Minibinder design against the copper chaperone CopZ

The target is CopZ, or one domain of it, from an unclassified Micromonospora: MELSYQVRGMNCDHCVQAVTKTVSALPTVGSVRVDLPTGTISVTSAAAVPLDDLRAAVDDAGFELIGAAT

Starting binder: NNLPIDPKKEKKVRAIVAKLKKAAAKKVEKMKPDESEAWRAIRRSFDNLGMEVAKEFGEQYVDAVYDGFEEIRAKRKAKQ

Folding the sequences together gives this model.
Amino acid sequence: MELSYQVRGMNCDHCVQAVTKTVSALPTVGSVRVDLPTGTISVTSAAAVPLDDLRAAVDDAGFELIGAAT
Amino acid sequence: NNLPIDPKKEKKVRAIVAKLKKAAAKKVEKMKPDESEAWRAIRRSFDNLGMEVAKEFGEQYVDAVYDGFEEIRAKRKAKQ
């Protein structure tokens, strides 16, 4: 399944690398795609990722999870 | 294919990064796990330095800045 989330604070290529690293380390996550202009991350996973786990991974990278996106 | 590294510029960049790392390490040492806003401010400081280093010294010196941030992130993670 693929779900998208709004993330605040990403403004550089290293931001993409940082959040990709921390979110990809979560159980069930297969891949992460980042769209810098919109501040959106798209997470492909075998099972639903608990929101608290995703928020912690985004916080670890130094950014803020706002919530689900369309 | 990479731009050449000037040893004098590299030394200056590393010294600047070392100063920011020292200040950030002190903040991380005192930081509670739920102080996410303070943590995001540290991230922002390293991002700002990266932009300044690219502008003043060149893109080839920017990795040193983000390597420095990763050291601070590891320190925070280990504290948790």

All structures and binding effects here are computed, not measured.

1. The first mutant, R43Y on helix 2 with F69Y on helix 3, is predicted to destabilize the complex greatly. In the starting template, binder Arg43 hydrogen-bonds to the backbone of target Ala61 and lies against Gly62 and Phe63, while binder Phe69 only grazes Ala61. The mutant cannot be placed reliably, so its contacts are unknown.

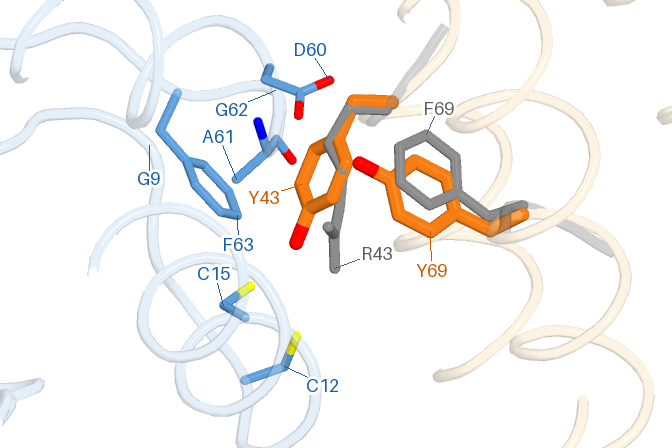
R43Y and F69Y, overlaid on the earlier pose near target Ala61, Gly62 and Phe63, with old side chains gray, new ones orange and target residues blue. Only one of the repeated predictions is pictured each time, with dashes for its possible hydrogen bonds; the text follows the consensus of the predictions, so the two can differ.

2. S36Y with D47I, both on helix 2, is predicted to impair binding. Binder Ile47 packs against target Cys12, Cys15 and Phe63, where Asp47 made little contact. Binder Tyr36, however, rests on target Asp59 without the hydrogen bond Ser36 supplied, a loss that may outweigh the added packing.

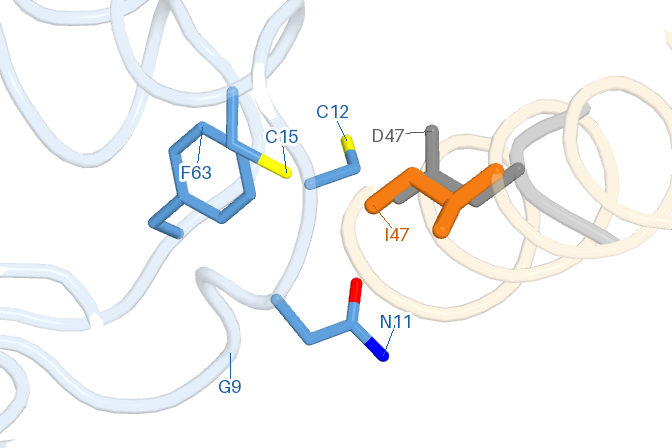
D47I beside target Cys12, Cys15 and Phe63.

3. The calculation strongly disfavors R40P (helix 2) with R73K (helix 3), and yields no dependable pose. Binder Arg40 normally lies across target Gly62, Phe63 and Glu64, and binder Arg73 forms a salt bridge with target Asp60. Proline may distort the helix, though lysine's shorter reach could also matter.

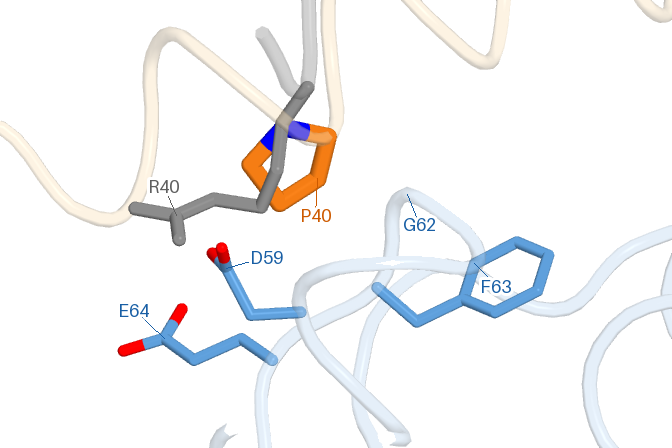
R40P near target Gly62, Phe63 and Glu64.

4. R43T with V62H (helix 3) is predicted to diminish binding sharply, leaving the pose uncertain. A short, branched threonine probably cannot cover the target's Ala61–Phe63 stretch as Arg43 does. Binder Val62 only brushes target His14, and histidine's effect there cannot be separated out.

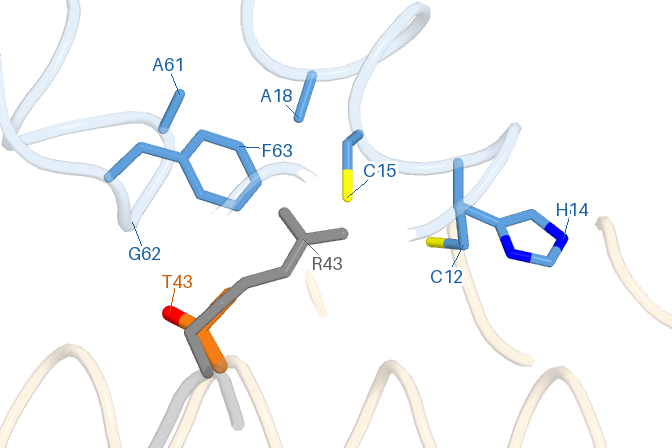
R43T near target Ala61, Gly62 and Phe63.

5. Combining R40S and R43Q is predicted to destabilize the complex severely. No reliable pose emerges. Both binder arginines lie against target Gly62 and Phe63, so shorter, neutral replacements plausibly cost both packing and attraction to this acidic region.

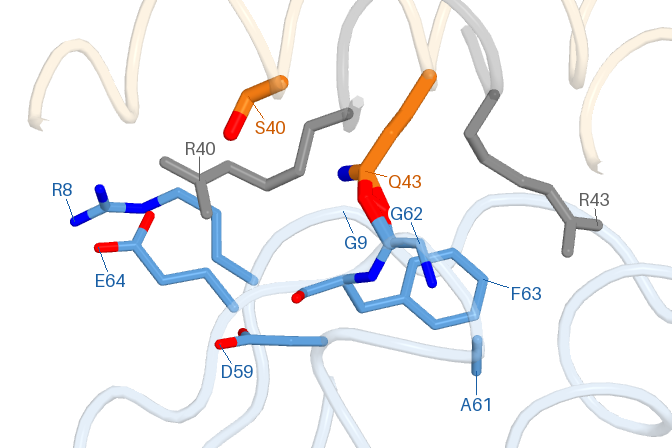
R40S and R43Q near target Gly62, Phe63 and Glu64.

6. D47E with R73H is disfavored by the calculation. The longer binder Glu47 reaches target Cys12 and Cys15. Binder His73 still touches target Asp60, but a hydrogen bond replaces the salt bridge, and binder Trp39 loses its packing on target Asp59. The lost charge pair is a plausible cause.

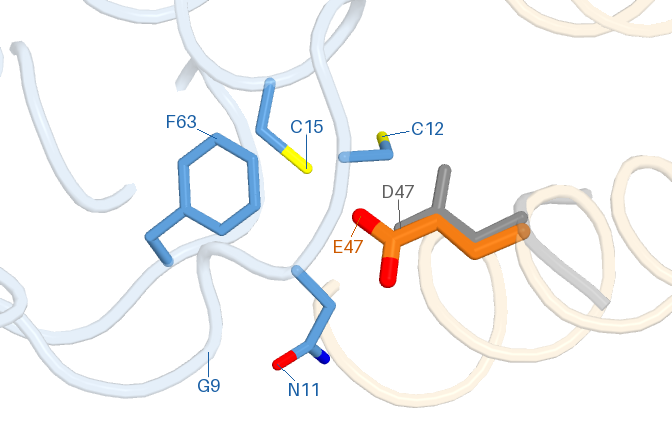
D47E beside target Cys12 and Cys15.

7. K8A (helix 1) with F69W is predicted to improve binding, and this mutant becomes the template. Binder position 8 has no lasting target contact with either side chain. The larger Trp69 ring settles against target Gly62 as binder Trp39 loses that contact. Glycine leaves backbone exposed for a flat ring to cover, making F69W the likelier contributor, though it is not tested alone.

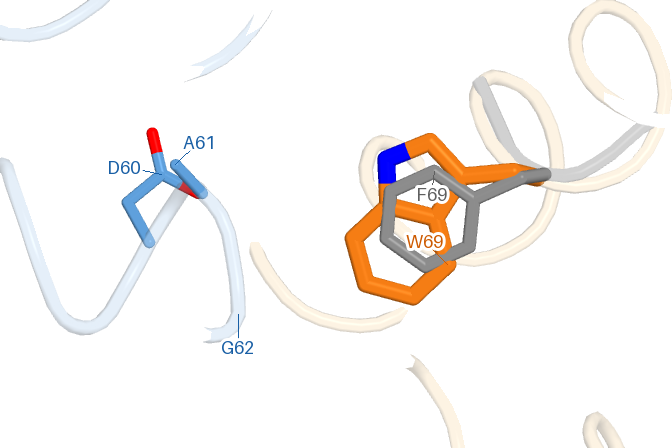
F69W beside target Asp60, Ala61 and Gly62.

8. R40K with Y66G (helix 3) is predicted to impair binding. Binder Lys40 forms a salt bridge with target Glu64 but lacks the arginine's packing, and Gly66 gives up the tyrosine's contact with target His14. New contacts appear at target Cys12, Lys21 and Thr22, but binder Ser36, Arg43 and Asp63 all lose hydrogen bonds. Glycine may also loosen the helix.

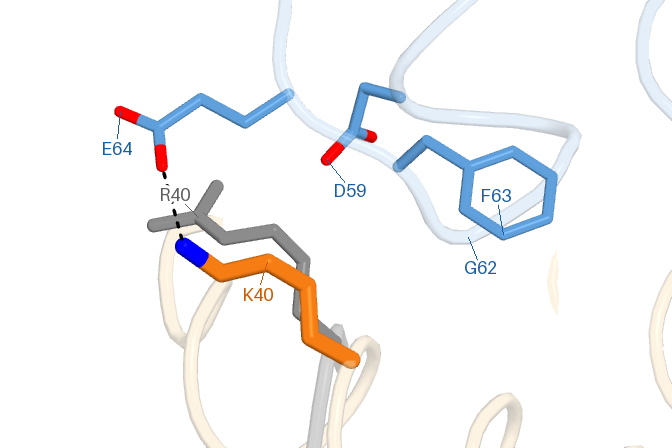
R40K near target Phe63 and Glu64.

9. The single swap R14E leaves predicted binding essentially unchanged and is not kept. This helix 1 position makes no steady target contact with either charge.

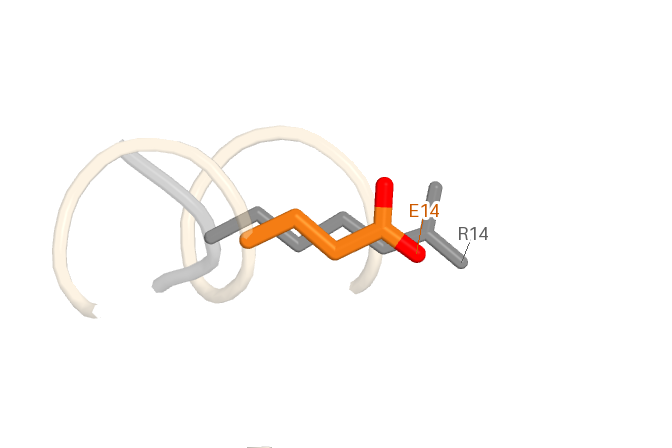
R14E, with no target residue close enough to draw.

10. Y66W with R76K, both on helix 3, is predicted to diminish binding greatly. Binder Trp66 still lies against target His14, but binder Asp63 loses its hydrogen bond to that histidine. Lys76 fails to keep Arg76's salt bridge to target Asp59, and a new one from binder Arg40 apparently does not compensate. Retaining ring and charge is not enough here.

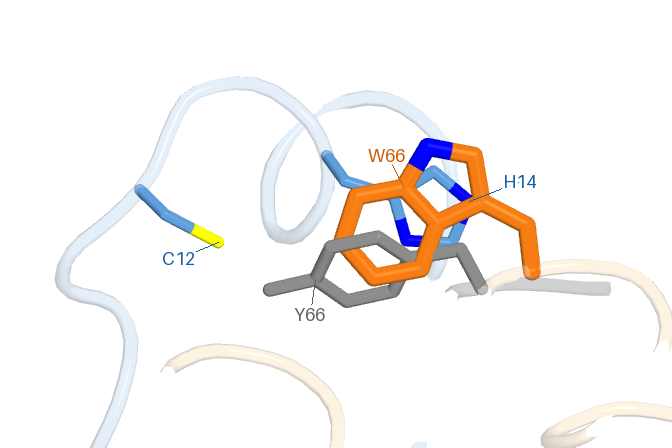
Y66W beside target Cys12 and His14.

11. S36T with E70K (helix 3) is strongly disfavored by the calculation, which finds no trustworthy pose. Binder Glu70 pairs with target Lys21 in the template, so the swap would turn attraction into repulsion. Threonine might also disturb the hydrogen bond from binder position 36 to target Asp59.

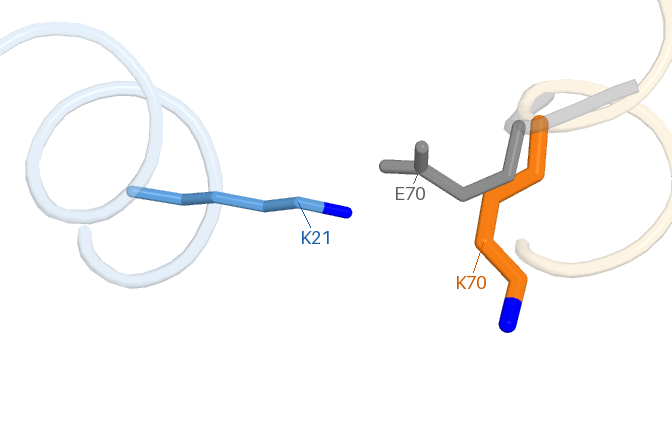
E70K, overlaid on the earlier pose near target Lys21.

12. S36H with D47E is predicted to stabilize the complex, and both swaps enter the template. Binder His36 hydrogen-bonds to target Asp59 and also packs against it, combining what serine and tyrosine each offered. Binder Glu47 reaches target Cys12, while binder Arg43 loses its hydrogen bond to target Ala61. D47E also appeared in the disfavored mutant 6, so its partner swap evidently matters.

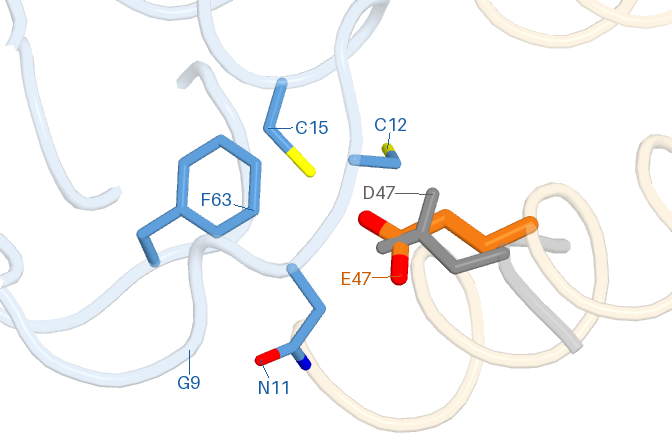
D47E near target Asn11, Cys12 and Cys15.

13. K11A with A23V makes no appreciable difference to predicted binding, and the template stands. Both binder positions lie on helix 1, without lasting target contacts before or after.

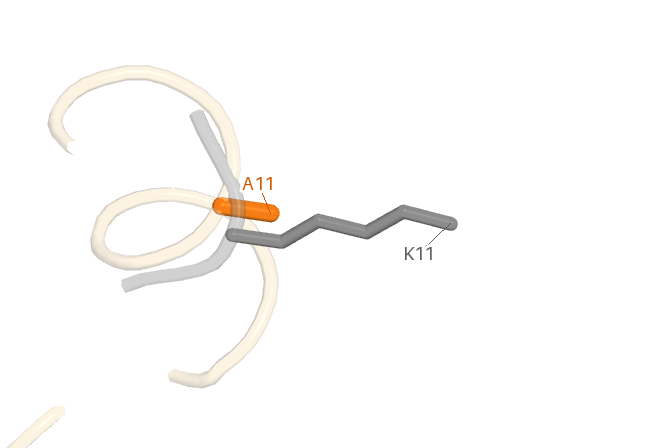
K11A, with no target residue in drawing range.

14. The calculation is indifferent to E10L with K11A, so neither is kept. Removing these neighboring charges from binder helix 1 neither makes nor breaks a steady target contact.

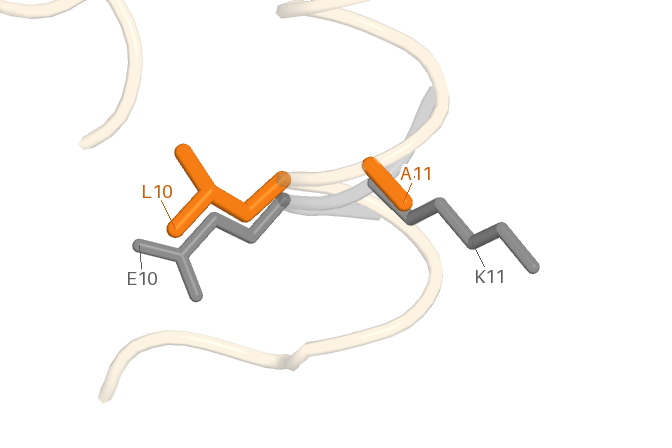
E10L and K11A, with no target residue near enough to show.

15. A74L, on helix 3, is predicted to boost binding and joins the template. Neither alanine nor leucine touches the target steadily, so the contacts do not explain the gain. Leucine might support the helix that carries binder Arg73 and Lys77, but that is conjecture.

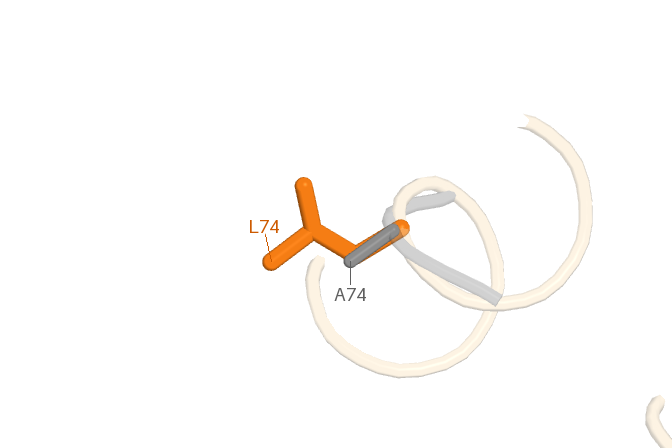
A74L, with no target residue close enough to appear.

16. R43L with R76N is predicted to destabilize the complex greatly, and no pose is credible. The swaps remove one binder arginine that packs on target Gly62 and Phe63 and another that pairs with target Asp59. Either loss could account for the result.

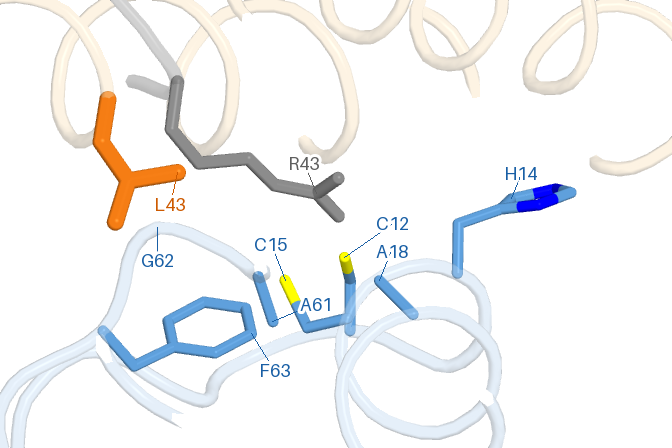
R43L near target Ala61, Gly62 and Phe63.

17. Y66N alone is predicted to impair binding. Binder Asn66 hydrogen-bonds to target Gln17 instead of packing on target His14. Binder Val62 picks up contact with His14, and other packing shifts along helix 2, but these changes seem a poor substitute for the tyrosine ring.

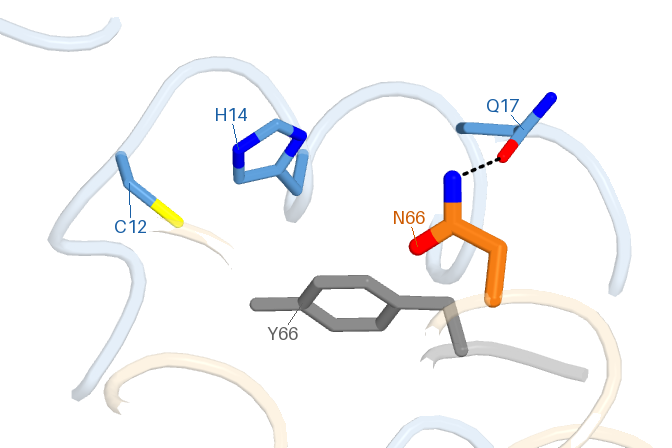
Y66N near target His14 and Gln17.

18. The calculation disfavors E47A. Binder Ala47 only skims target Asn11 and Cys12, whereas Glu47 packs against Cys12, and binder Arg40 loses contact with target Gly62. This isolates a contribution from the glutamate, perhaps through its reach, although mutants 2 and 6 show that contact here does not guarantee a gain.

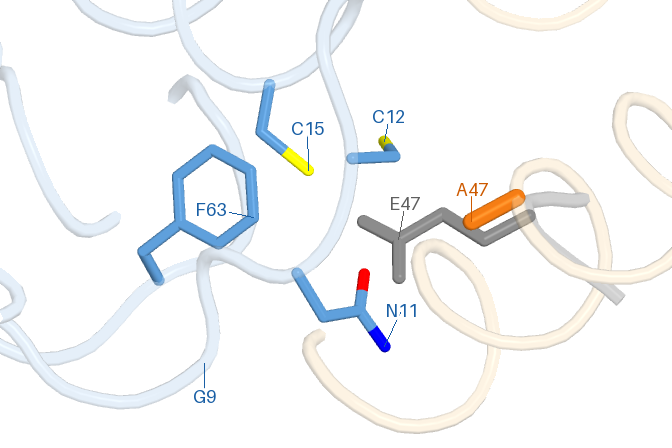
E47A near target Asn11 and Cys12.

19. R40K with V62A is predicted to diminish binding. Binder Lys40 preserves the salt bridge that Arg40 now makes with target Glu64, but loses the packing along target Gly62, Phe63 and Glu64. Binder Ala62 drops a marginal contact with target His14. As in mutant 8, lysine seems to supply arginine's charge without its broad contact surface.

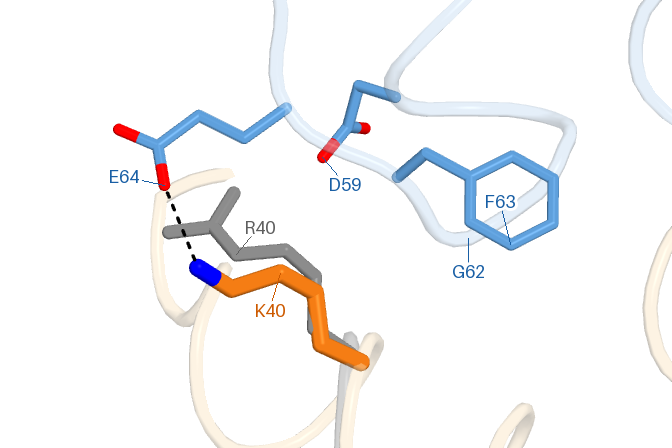
R40K beside target Gly62, Phe63 and Glu64.

The best design is mutant 15, which carries K8A, S36H, D47E, F69W and A74L. It has a confidently modelled interface and is predicted to bind far better than the starting binder.

Final binder: NNLPIDPAKEKKVRAIVAKLKKAAAKKVEKMKPDEHEAWRAIRRSFENLGMEVAKEFGEQYVDAVYDGWEEIRLKRKAKQ

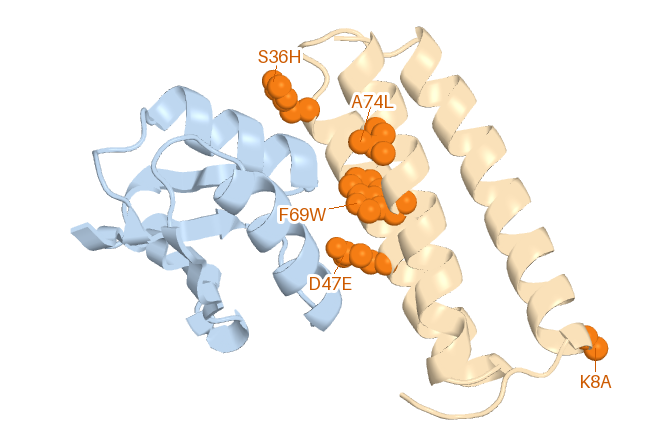
The final complex, with the target pale blue, the binder pale orange and the side chains changed from the start as orange spheres.

The predictions favor a binder whose helices 2 and 3 surround the target's Asp59–Glu64 stretch with hydrogen-bond donors, positive charge and broad side chains. Target Asp59 takes hydrogen bonds from binder His36 and, through its backbone, Trp39, plus a salt bridge from Arg76. Target Asp60 pairs with binder Arg73 and Lys77. Binder Trp69 covers target Ala61 and Gly62, while binder Arg40 and Arg43 lie over target Gly62 and Phe63, with Arg40 also pairing with target Glu64.

Around this core, the calculation favors binder tyrosine at 66 against target His14, glutamate at 47 against target Cys12 and glutamate at 70 opposite target Lys21. It also prefers leucine at binder position 74, for reasons that remain unclear.

The predictions argue against replacing the interface arginines, even with lysine, reversing binder Glu70's charge, or shrinking binder Tyr66 or Glu47. The evidence on the arginines and Glu70 comes from double mutants, so individual costs are uncertain. Swaps confined to helix 1 make little predicted difference.